# Reading an antibody interface on a DUF3303 protein, change by change

The surface this antibody covers is a patchwork of helix, loop and strand, with charged side chains scattered among nonpolar ones. It belongs to a DUF3303 domain-containing protein from Brucellaceae, and the binder is an Fv, the paired variable domains of a heavy and a light chain.

Target sequence: MQSGDKQVFQIQKSFGLELGRFRLKEGMSEAALQEAYQAMVTNHLSKQSGWCGQHLVKLGDGIFLDVAFAQTEDHAKTICASWRDQPVCDTFLAFIEPISMEFGTVL

Starting antibody: VH: QVQLQESGPGLVKPSQTLSLTCSFSGFSLTTGSNGVGWIRQPSGKGLEWLAHIWSDDTKYYNPSLKSRLTISKDTSKNQVSLKITSVTAADTAVYFCARLELYSLTFDSWGQGTLVTVSS VL: DIQMTQSTSSLSASVGDRVTITCRASQSINGNLNWYQQKPGKAVKLLIYWADADESGVPSRFSGSGSGTDYTLTISSLQQEDFATYFCQQSKTSSITFGQGTKLEIK

Structure prediction before any mutation:
Amino acid sequence: MQSGDKQVFQIQKSFGLELGRFRLKEGMSEAALQEAYQAMVTNHLSKQSGWCGQHLVKLGDGIFLDVAFAQTEDHAKTICASWRDQPVCDTFLAFIEPISMEFGTVL
Amino acid sequence: QVQLQESGPGLVKPSQTLSLTCSFSGFSLTTGSNGVGWIRQPSGKGLEWLAHIWSDDTKYYNPSLKSRLTISKDTSKNQVSLKITSVTAADTAVYFCARLELYSLTFDSWGQGTLVTVSS
Amino acid sequence: DIQMTQSTSSLSASVGDRVTITCRASQSINGNLNWYQQKPGKAVKLLIYWADADESGVPSRFSGSGSGTDYTLTISSLQQEDFATYFCQQSKTSSITFGQGTKLEIK
Repeated sequence: MQSGDKQVFQIQKSFGLELGRFRLKEGMSEAALQEAYQAMVTNHLSKQSGWCGQHLVKLGDGIFLDVAFAQTEDHAKTICASWRDQPVCDTFLAFIEPISMEFGTVL
Repeated sequence: QVQLQESGPGLVKPSQTLSLTCSFSGFSLTTGSNGVGWIRQPSGKGLEWLAHIWSDDTKYYNPSLKSRLTISKDTSKNQVSLKITSVTAADTAVYFCARLELYSLTFDSWGQGTLVTVSS
Repeated sequence: DIQMTQSTSSLSASVGDRVTITCRASQSINGNLNWYQQKPGKAVKLLIYWADADESGVPSRFSGSGSGTDYTLTISSLQQEDFATYFCQQSKTSSITFGQGTKLEIK
């Protein structure tokens, strides 16, 4: 966790959730992955309508999660779709091997 | 603007190798979340995915056809090629290439298709 | 592999009708479902992704819905230009599969 990056975010009933599971590509730096993720969030994702916060999570065995919240599940899907043709998102995607993508609604 | 164009032989004899080339513009396969896939459609029938390749050279093949398929890219020419060995009449179809997006696995831009007929 | 079934191969309707096209997956795909439109002489067009997210430039009369194994594409007020064949495609796995297609004929 980088100094000054921790945010208190509020999770509310009916928030949308996006869970992206992936591995770091062989030979790639975890520190560089974190920098690319933060740049993607700062410069693109956080500006999208309905974005409520997100975090990169390390699970072990080389597996990571992108855990993202939005005002609704539809917002979560729209924000995830907005990655297309964004250079800052392409930079992040170059580090990862995607495993799965799931969407949900907070009960 | 994203554009893709297929080129192929038109007519191929049974047992030969079918070679197809996809030439594209408006995106790159050197970095990023872009891929290119091949889909075919026999006359009056549905769409069948054949293979796709990602910018990092990761490749996926239709399991039922995998032993006969080879996909490759030439990023300096913005081209993707597909080879299908040992063709039969069942390989007669219109062949499409399309840009594939990594996270949604959508084919969001398609070529117009090229007809390949396998006939003796 | 995940098999995709569109049980209706052909459907006839009139301009102004509400039309529903269905697609069933052989196992749960958690909303990882795309819809395409194919017209003779034109490039295939992506309409819907992640079950219910509209692709840019797609008319608002097109909508997607569904979860688990059962998905639908709805055209709320059919137009002359909607005569086409519609395909679903699962995006759960990299071993991509399409439904057989539903041809929509306008009376």

All structures and outcomes here are computed predictions that no experiment has verified. Each step compares one change with the template, the best design so far. Antibody residues are labelled heavy or light and numbered sequentially along each chain.

## Step 1: heavy R99A

Could heavy R99A weaken the interaction with the target?

Result: Yes, it is predicted to weaken it.

This arginine sits in CDR-H3, the third heavy-chain binding loop. Neither version can be placed reliably on the target, so contacts cannot explain the loss. Arginine stays.

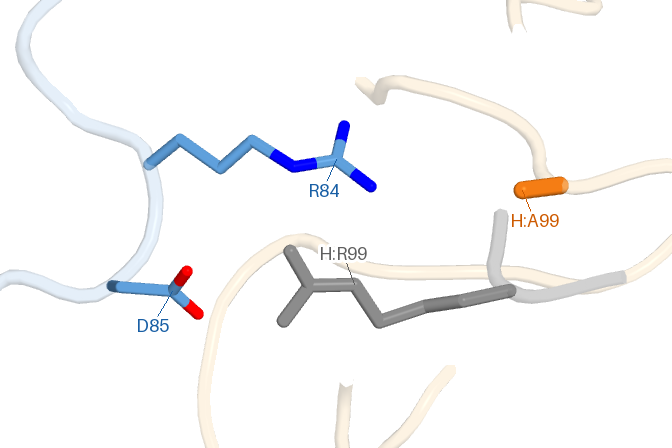
Heavy R99A, with the old side chain in gray, the new one in orange, and target R84 and D85 in blue. Dashes in these pictures mark polar contacts in a single prediction; only those that persist from model to model count as bonds in the text.

## Step 2: heavy Y103W

Is heavy Y103W a favourable change for binding?

Result: Yes, it is predicted to be favourable, and it enters the template.

With tyrosine at this CDR-H3 position, the antibody's placement is uncertain. With tryptophan, a defined complex emerges, the new ring resting against target L93, I96, P98 and M101. The larger indole probably covers this nonpolar patch more fully.

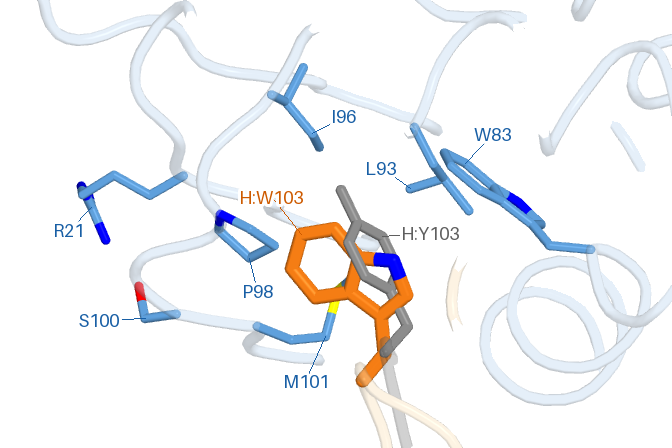
Heavy Y103W, with target residues including W83, L93, I96, P98 and M101.

## Step 3: heavy R99T

Is the effect of heavy R99T on affinity positive, negative, or null?

Result: Negative in the model, so arginine remains.

In the template, heavy R99 forms a salt bridge with target D85, despite lying near the positive target R84. Threonine is short and uncharged, and the complex becomes uncertain again. Losing the bridge is a plausible cause.

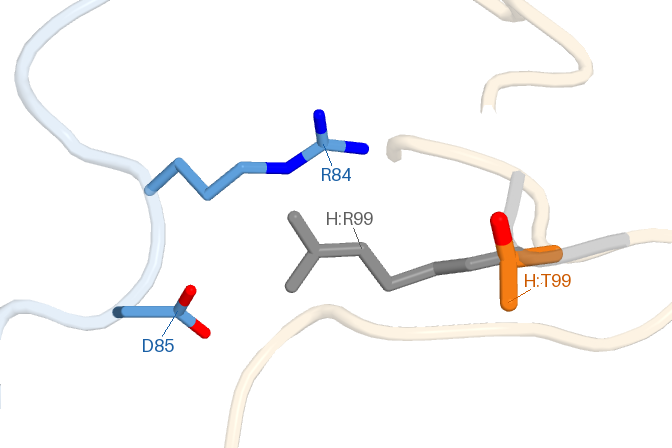
Heavy R99T, shown with target R84 and D85.

## Step 4: light W50D

Could light W50D weaken the interaction?

Result: Yes, the predicted loss is large, and tryptophan stays.

This CDR-L2 tryptophan lies against target K77, C80 and F103 and hydrogen-bonds to the backbone of K77. With aspartate, no dependable binding arrangement appears. A small, charged group is probably a poor cover for this largely nonpolar surface.

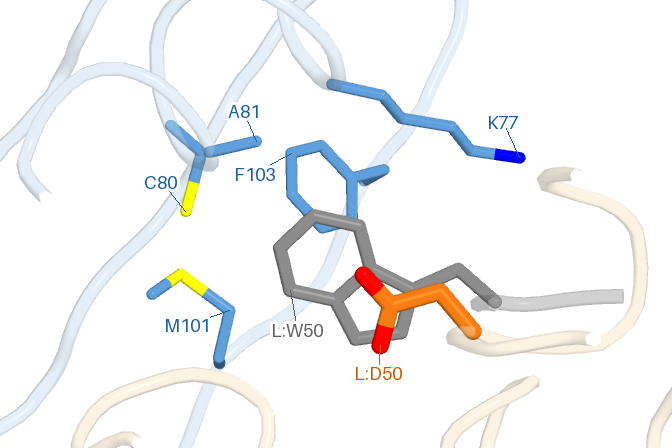
Light W50D, with target K77, C80, A81, M101 and F103.

## Step 5: heavy N34Y

Would heavy N34Y be favourable for binding?

Result: It is predicted to be neutral, and the template is unchanged.

Asparagine in CDR-H1 only grazes target D85, whereas tyrosine hydrogen-bonds to it. Heavy R99 also no longer sits close to the like charge of target R84. Both shifts look helpful, so the contacts leave the flat outcome unexplained.

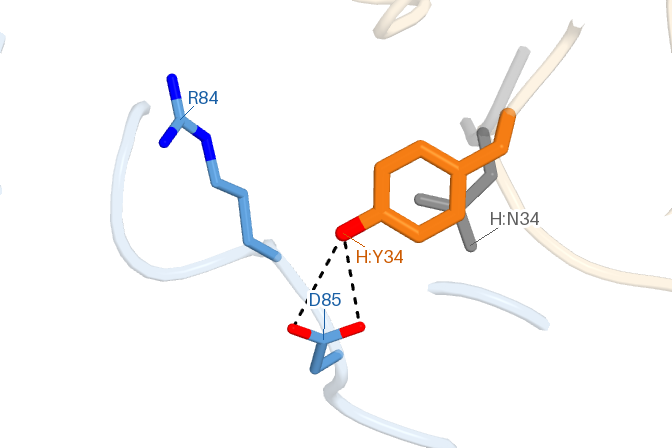
Heavy N34Y, shown with target R84 and D85.

## Step 6: light D52G

Does light D52G have a positive, negative, or null effect on affinity?

Result: Roughly null, as computed. Aspartate stays.

This CDR-L2 aspartate forms a salt bridge with target K77 but also sits near the negative target D74. Glycine hardly reaches either. Removing an attraction and a repulsion together may leave the balance intact.

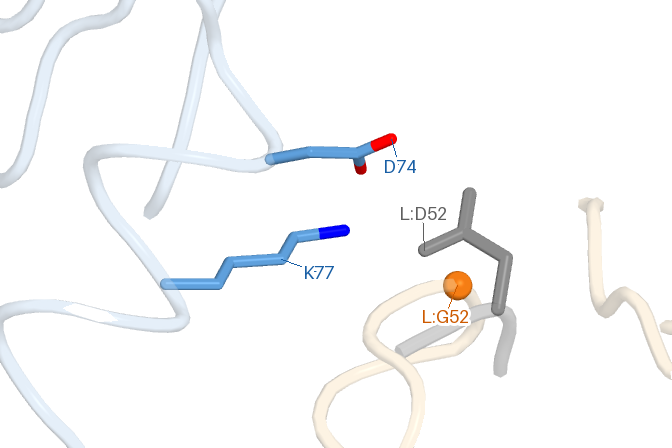
Light D52G, shown with target D74 and K77.

## Step 7: light Y49F

Could light Y49F loosen the antibody's hold?

Result: Unlikely; predicted binding stays similar, and tyrosine is retained.

At this framework position, either ring leans on target A81. Phenylalanine lacks only the hydroxyl, which suggests that this group contributes little here.

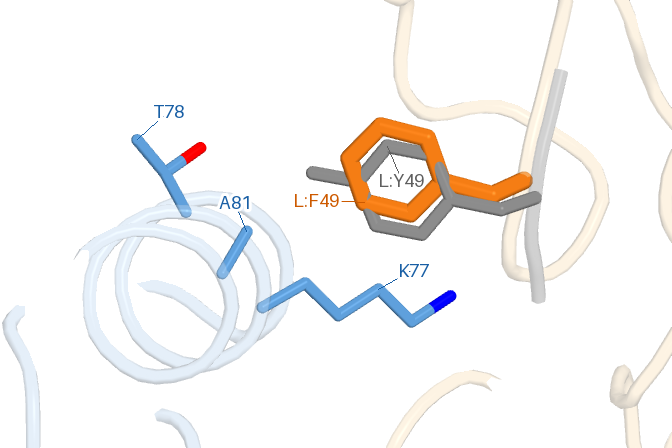
Light Y49F, with target K77, T78 and A81.

## Step 8: heavy E101I

Is heavy E101I favourable for binding the target?

Result: Yes, the model favours it, and it is carried forward.

Both side chains at this CDR-H3 position rest against target R84, but glutamate makes no salt bridge with it. Isoleucine may better suit the arginine's hydrocarbon stem while avoiding the cost of burying a charge. Heavy W103 also gains contact with target S100.

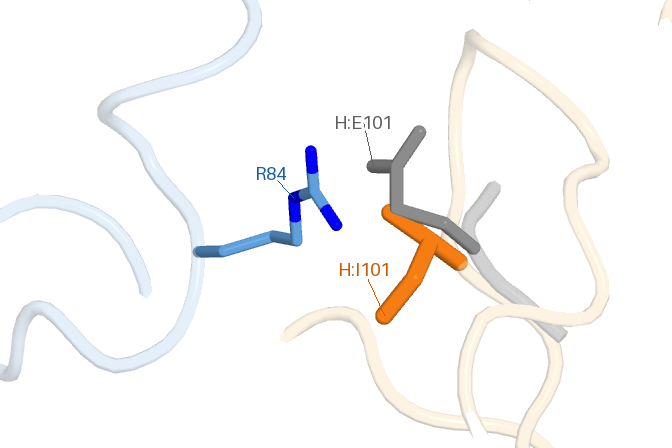
Heavy E101I, shown with target R84.

## Step 9: heavy L102Y

Is the effect of heavy L102Y positive, negative, or null?

Result: Negative for predicted affinity, so leucine stays.

Either CDR-H3 residue touches target P98. With tyrosine, however, the neighbouring heavy W103 loses contact with target I96, P98 and S100. The bulkier ring may nudge the loop out of position.

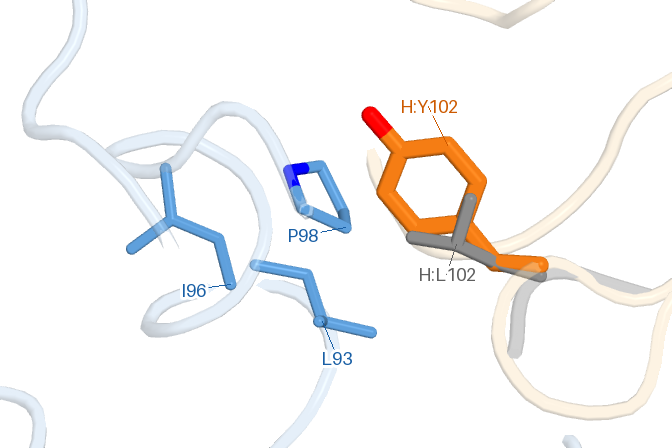
Heavy L102Y, with target L93, I96 and P98.

## Step 10: light Y49T

Could light Y49T weaken the interaction?

Result: Probably not; modelled binding is about the same, and the template stands.

Threonine gives up the ring's contact with target A81 and only brushes target R84. Elsewhere, heavy S33 gains a hydrogen bond to target D90, heavy L102 meets target L93, and heavy W103 meets target F22. These gains may offset the local loss.

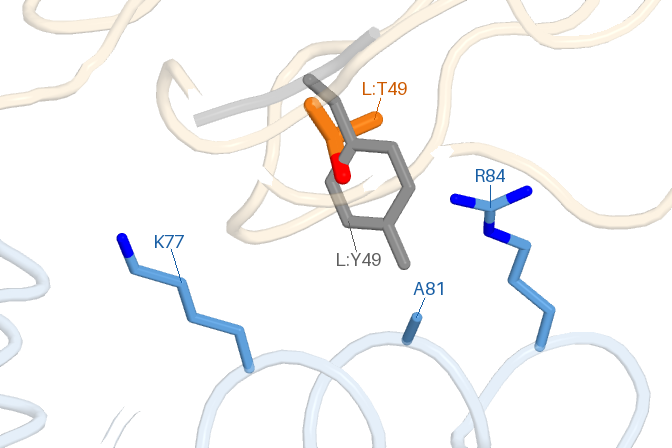
Light Y49T, with target K77, A81 and R84.

## Step 11: heavy R99K

Would binding benefit from heavy R99K?

Result: No, it is predicted to be unfavourable. Arginine is kept.

Lysine preserves the charge, yet the salt bridge to target D85 fades to a marginal contact, and heavy W103 loses target S100. Since alanine and threonine also fare worse, the position seems to need arginine's reach and its broad, hydrogen-bonding tip.

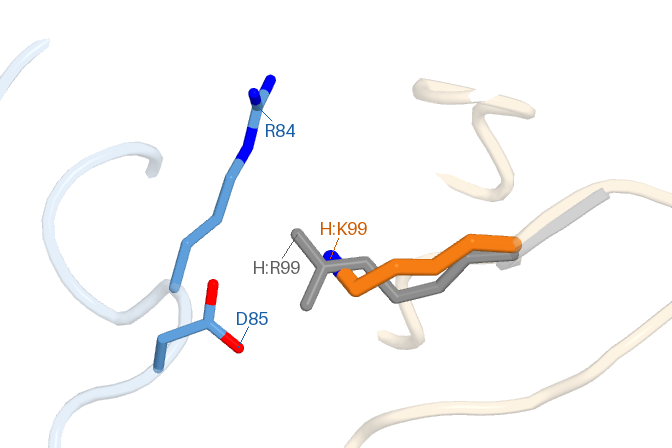
Heavy R99K, shown with target R84 and D85.

## Step 12: light W50L

Is light W50L positive, negative, or null for affinity?

Result: Negative, according to the prediction. Tryptophan remains.

Leucine keeps the backbone hydrogen bond to target K77 and still touches target K77 and F103, but misses target C80. Heavy S33 gains a hydrogen bond to target D90, while heavy W103 loses target S100. Alongside the aspartate result, this suggests that both nonpolar character and breadth matter.

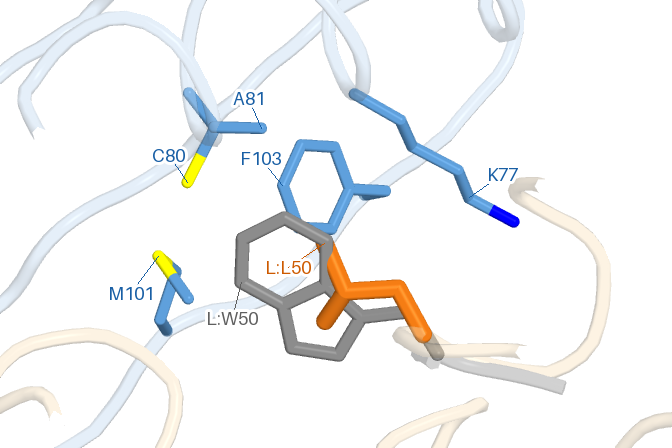
Light W50L, with target K77, C80, A81, M101 and F103.

## Step 13: heavy N34Y

Could heavy N34Y weaken the current template's interaction?

Result: Unlikely; it is predicted to strengthen it greatly, and it joins the template.

Asparagine has no lasting contact here. Tyrosine hydrogen-bonds to the backbone of target D85 and to target D90, which it also lies against. Heavy T31 now touches that same D90, heavy S33 hydrogen-bonds to it, and heavy W103 hydrogen-bonds to the backbone of target C80. This network apparently outweighs losing the salt bridge from heavy D56 to target K25 and the contacts of heavy W103 with target I96 and P98.

The same change is neutral in step 5, and only heavy E101I separates the two templates. Removing that negative charge may let the loops settle differently beside the target's aspartates.

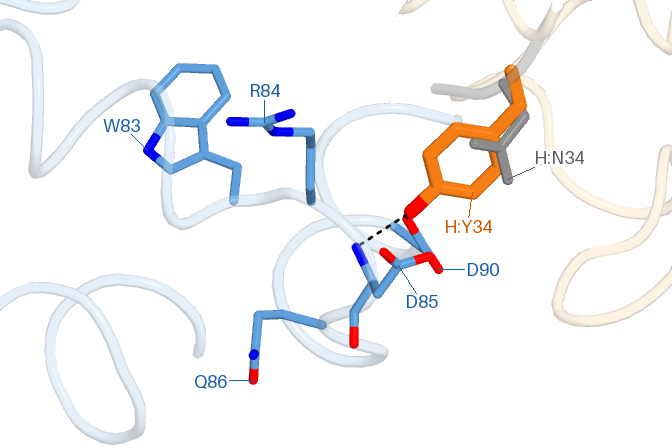
Heavy N34Y, with target W83, R84, D85, Q86 and D90.

## Step 14: heavy S104M

Is heavy S104M a favourable change?

Result: Yes, the predicted gain is large, and methionine is carried forward.

Serine at this CDR-H3 position makes no consistent contact, while methionine reaches target A81 on a helix. Its long, flexible side chain probably buries nonpolar surface that serine leaves open. Light D52 also ceases to sit near the negative target E73 and D74, which may ease repulsion.

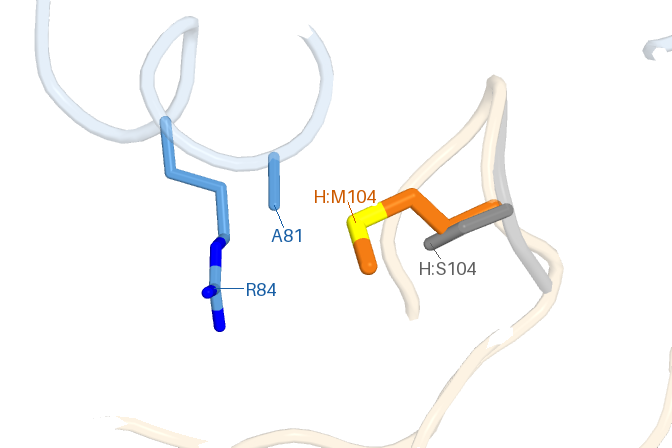
Heavy S104M, shown with target A81 and R84.

## Step 15: heavy D108E

Is the effect of heavy D108E on affinity positive, negative, or null?

Result: Essentially null in the model, so aspartate stays.

Either acid at this CDR-H3 position forms a salt bridge with target R84. The longer glutamate also presses against that arginine but approaches the negative target D85, so gain and penalty may cancel.

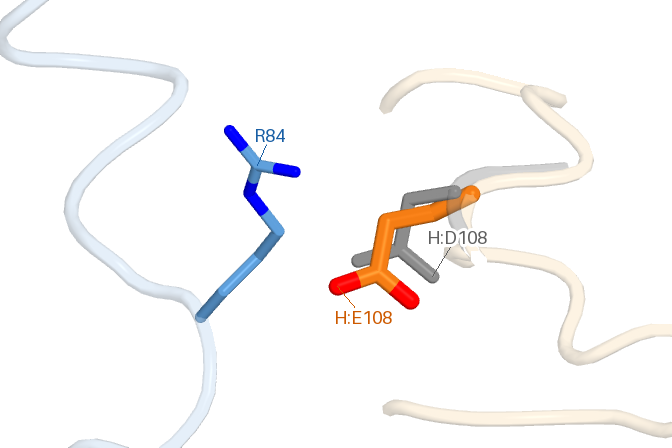
Heavy D108E, shown with target R84.

## The final design

The best design overall carries heavy N34Y + E101I + Y103W + S104M. It is predicted to bind far better than the start, with a confidently modelled interface.

Final antibody: VH: QVQLQESGPGLVKPSQTLSLTCSFSGFSLTTGSYGVGWIRQPSGKGLEWLAHIWSDDTKYYNPSLKSRLTISKDTSKNQVSLKITSVTAADTAVYFCARLILWMLTFDSWGQGTLVTVSS VL: DIQMTQSTSSLSASVGDRVTITCRASQSINGNLNWYQQKPGKAVKLLIYWADADESGVPSRFSGSGSGTDYTLTISSLQQEDFATYFCQQSKTSSITFGQGTKLEIK

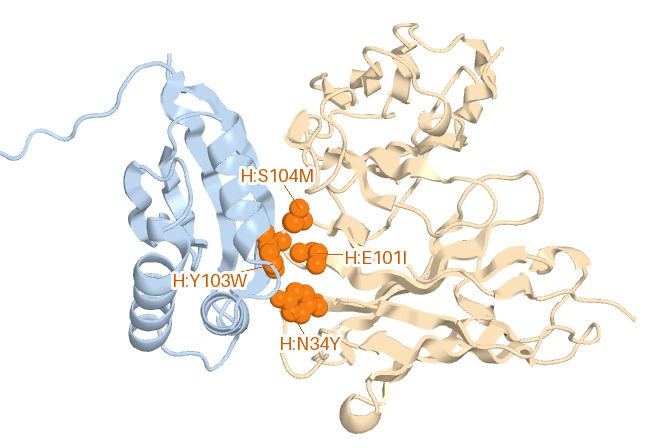
The whole final complex, with the target in pale blue, the antibody in pale orange, and side chains that differ from the start as orange spheres.

## What this target wants from a binder

The predictions favour broad aromatic anchors: heavy W103 against target W83, R84, L93 and M101, and light W50 against target K77, C80, M101 and F103. Around heavy W103, they prefer nonpolar, nonaromatic side chains, with heavy I101, L102 and M104 meeting target R84, P98 and A81 respectively.

For target D85 and D90, they favour a salt-bridging arginine at heavy 99 and, once heavy I101 is present, a hydrogen-bonding tyrosine at heavy 34. Light 49, light 52 and heavy 108 tolerate the changes tried.

They argue against replacing heavy R99, even with lysine, against a smaller or acidic residue at light 50, and against a bulky ring at heavy 102.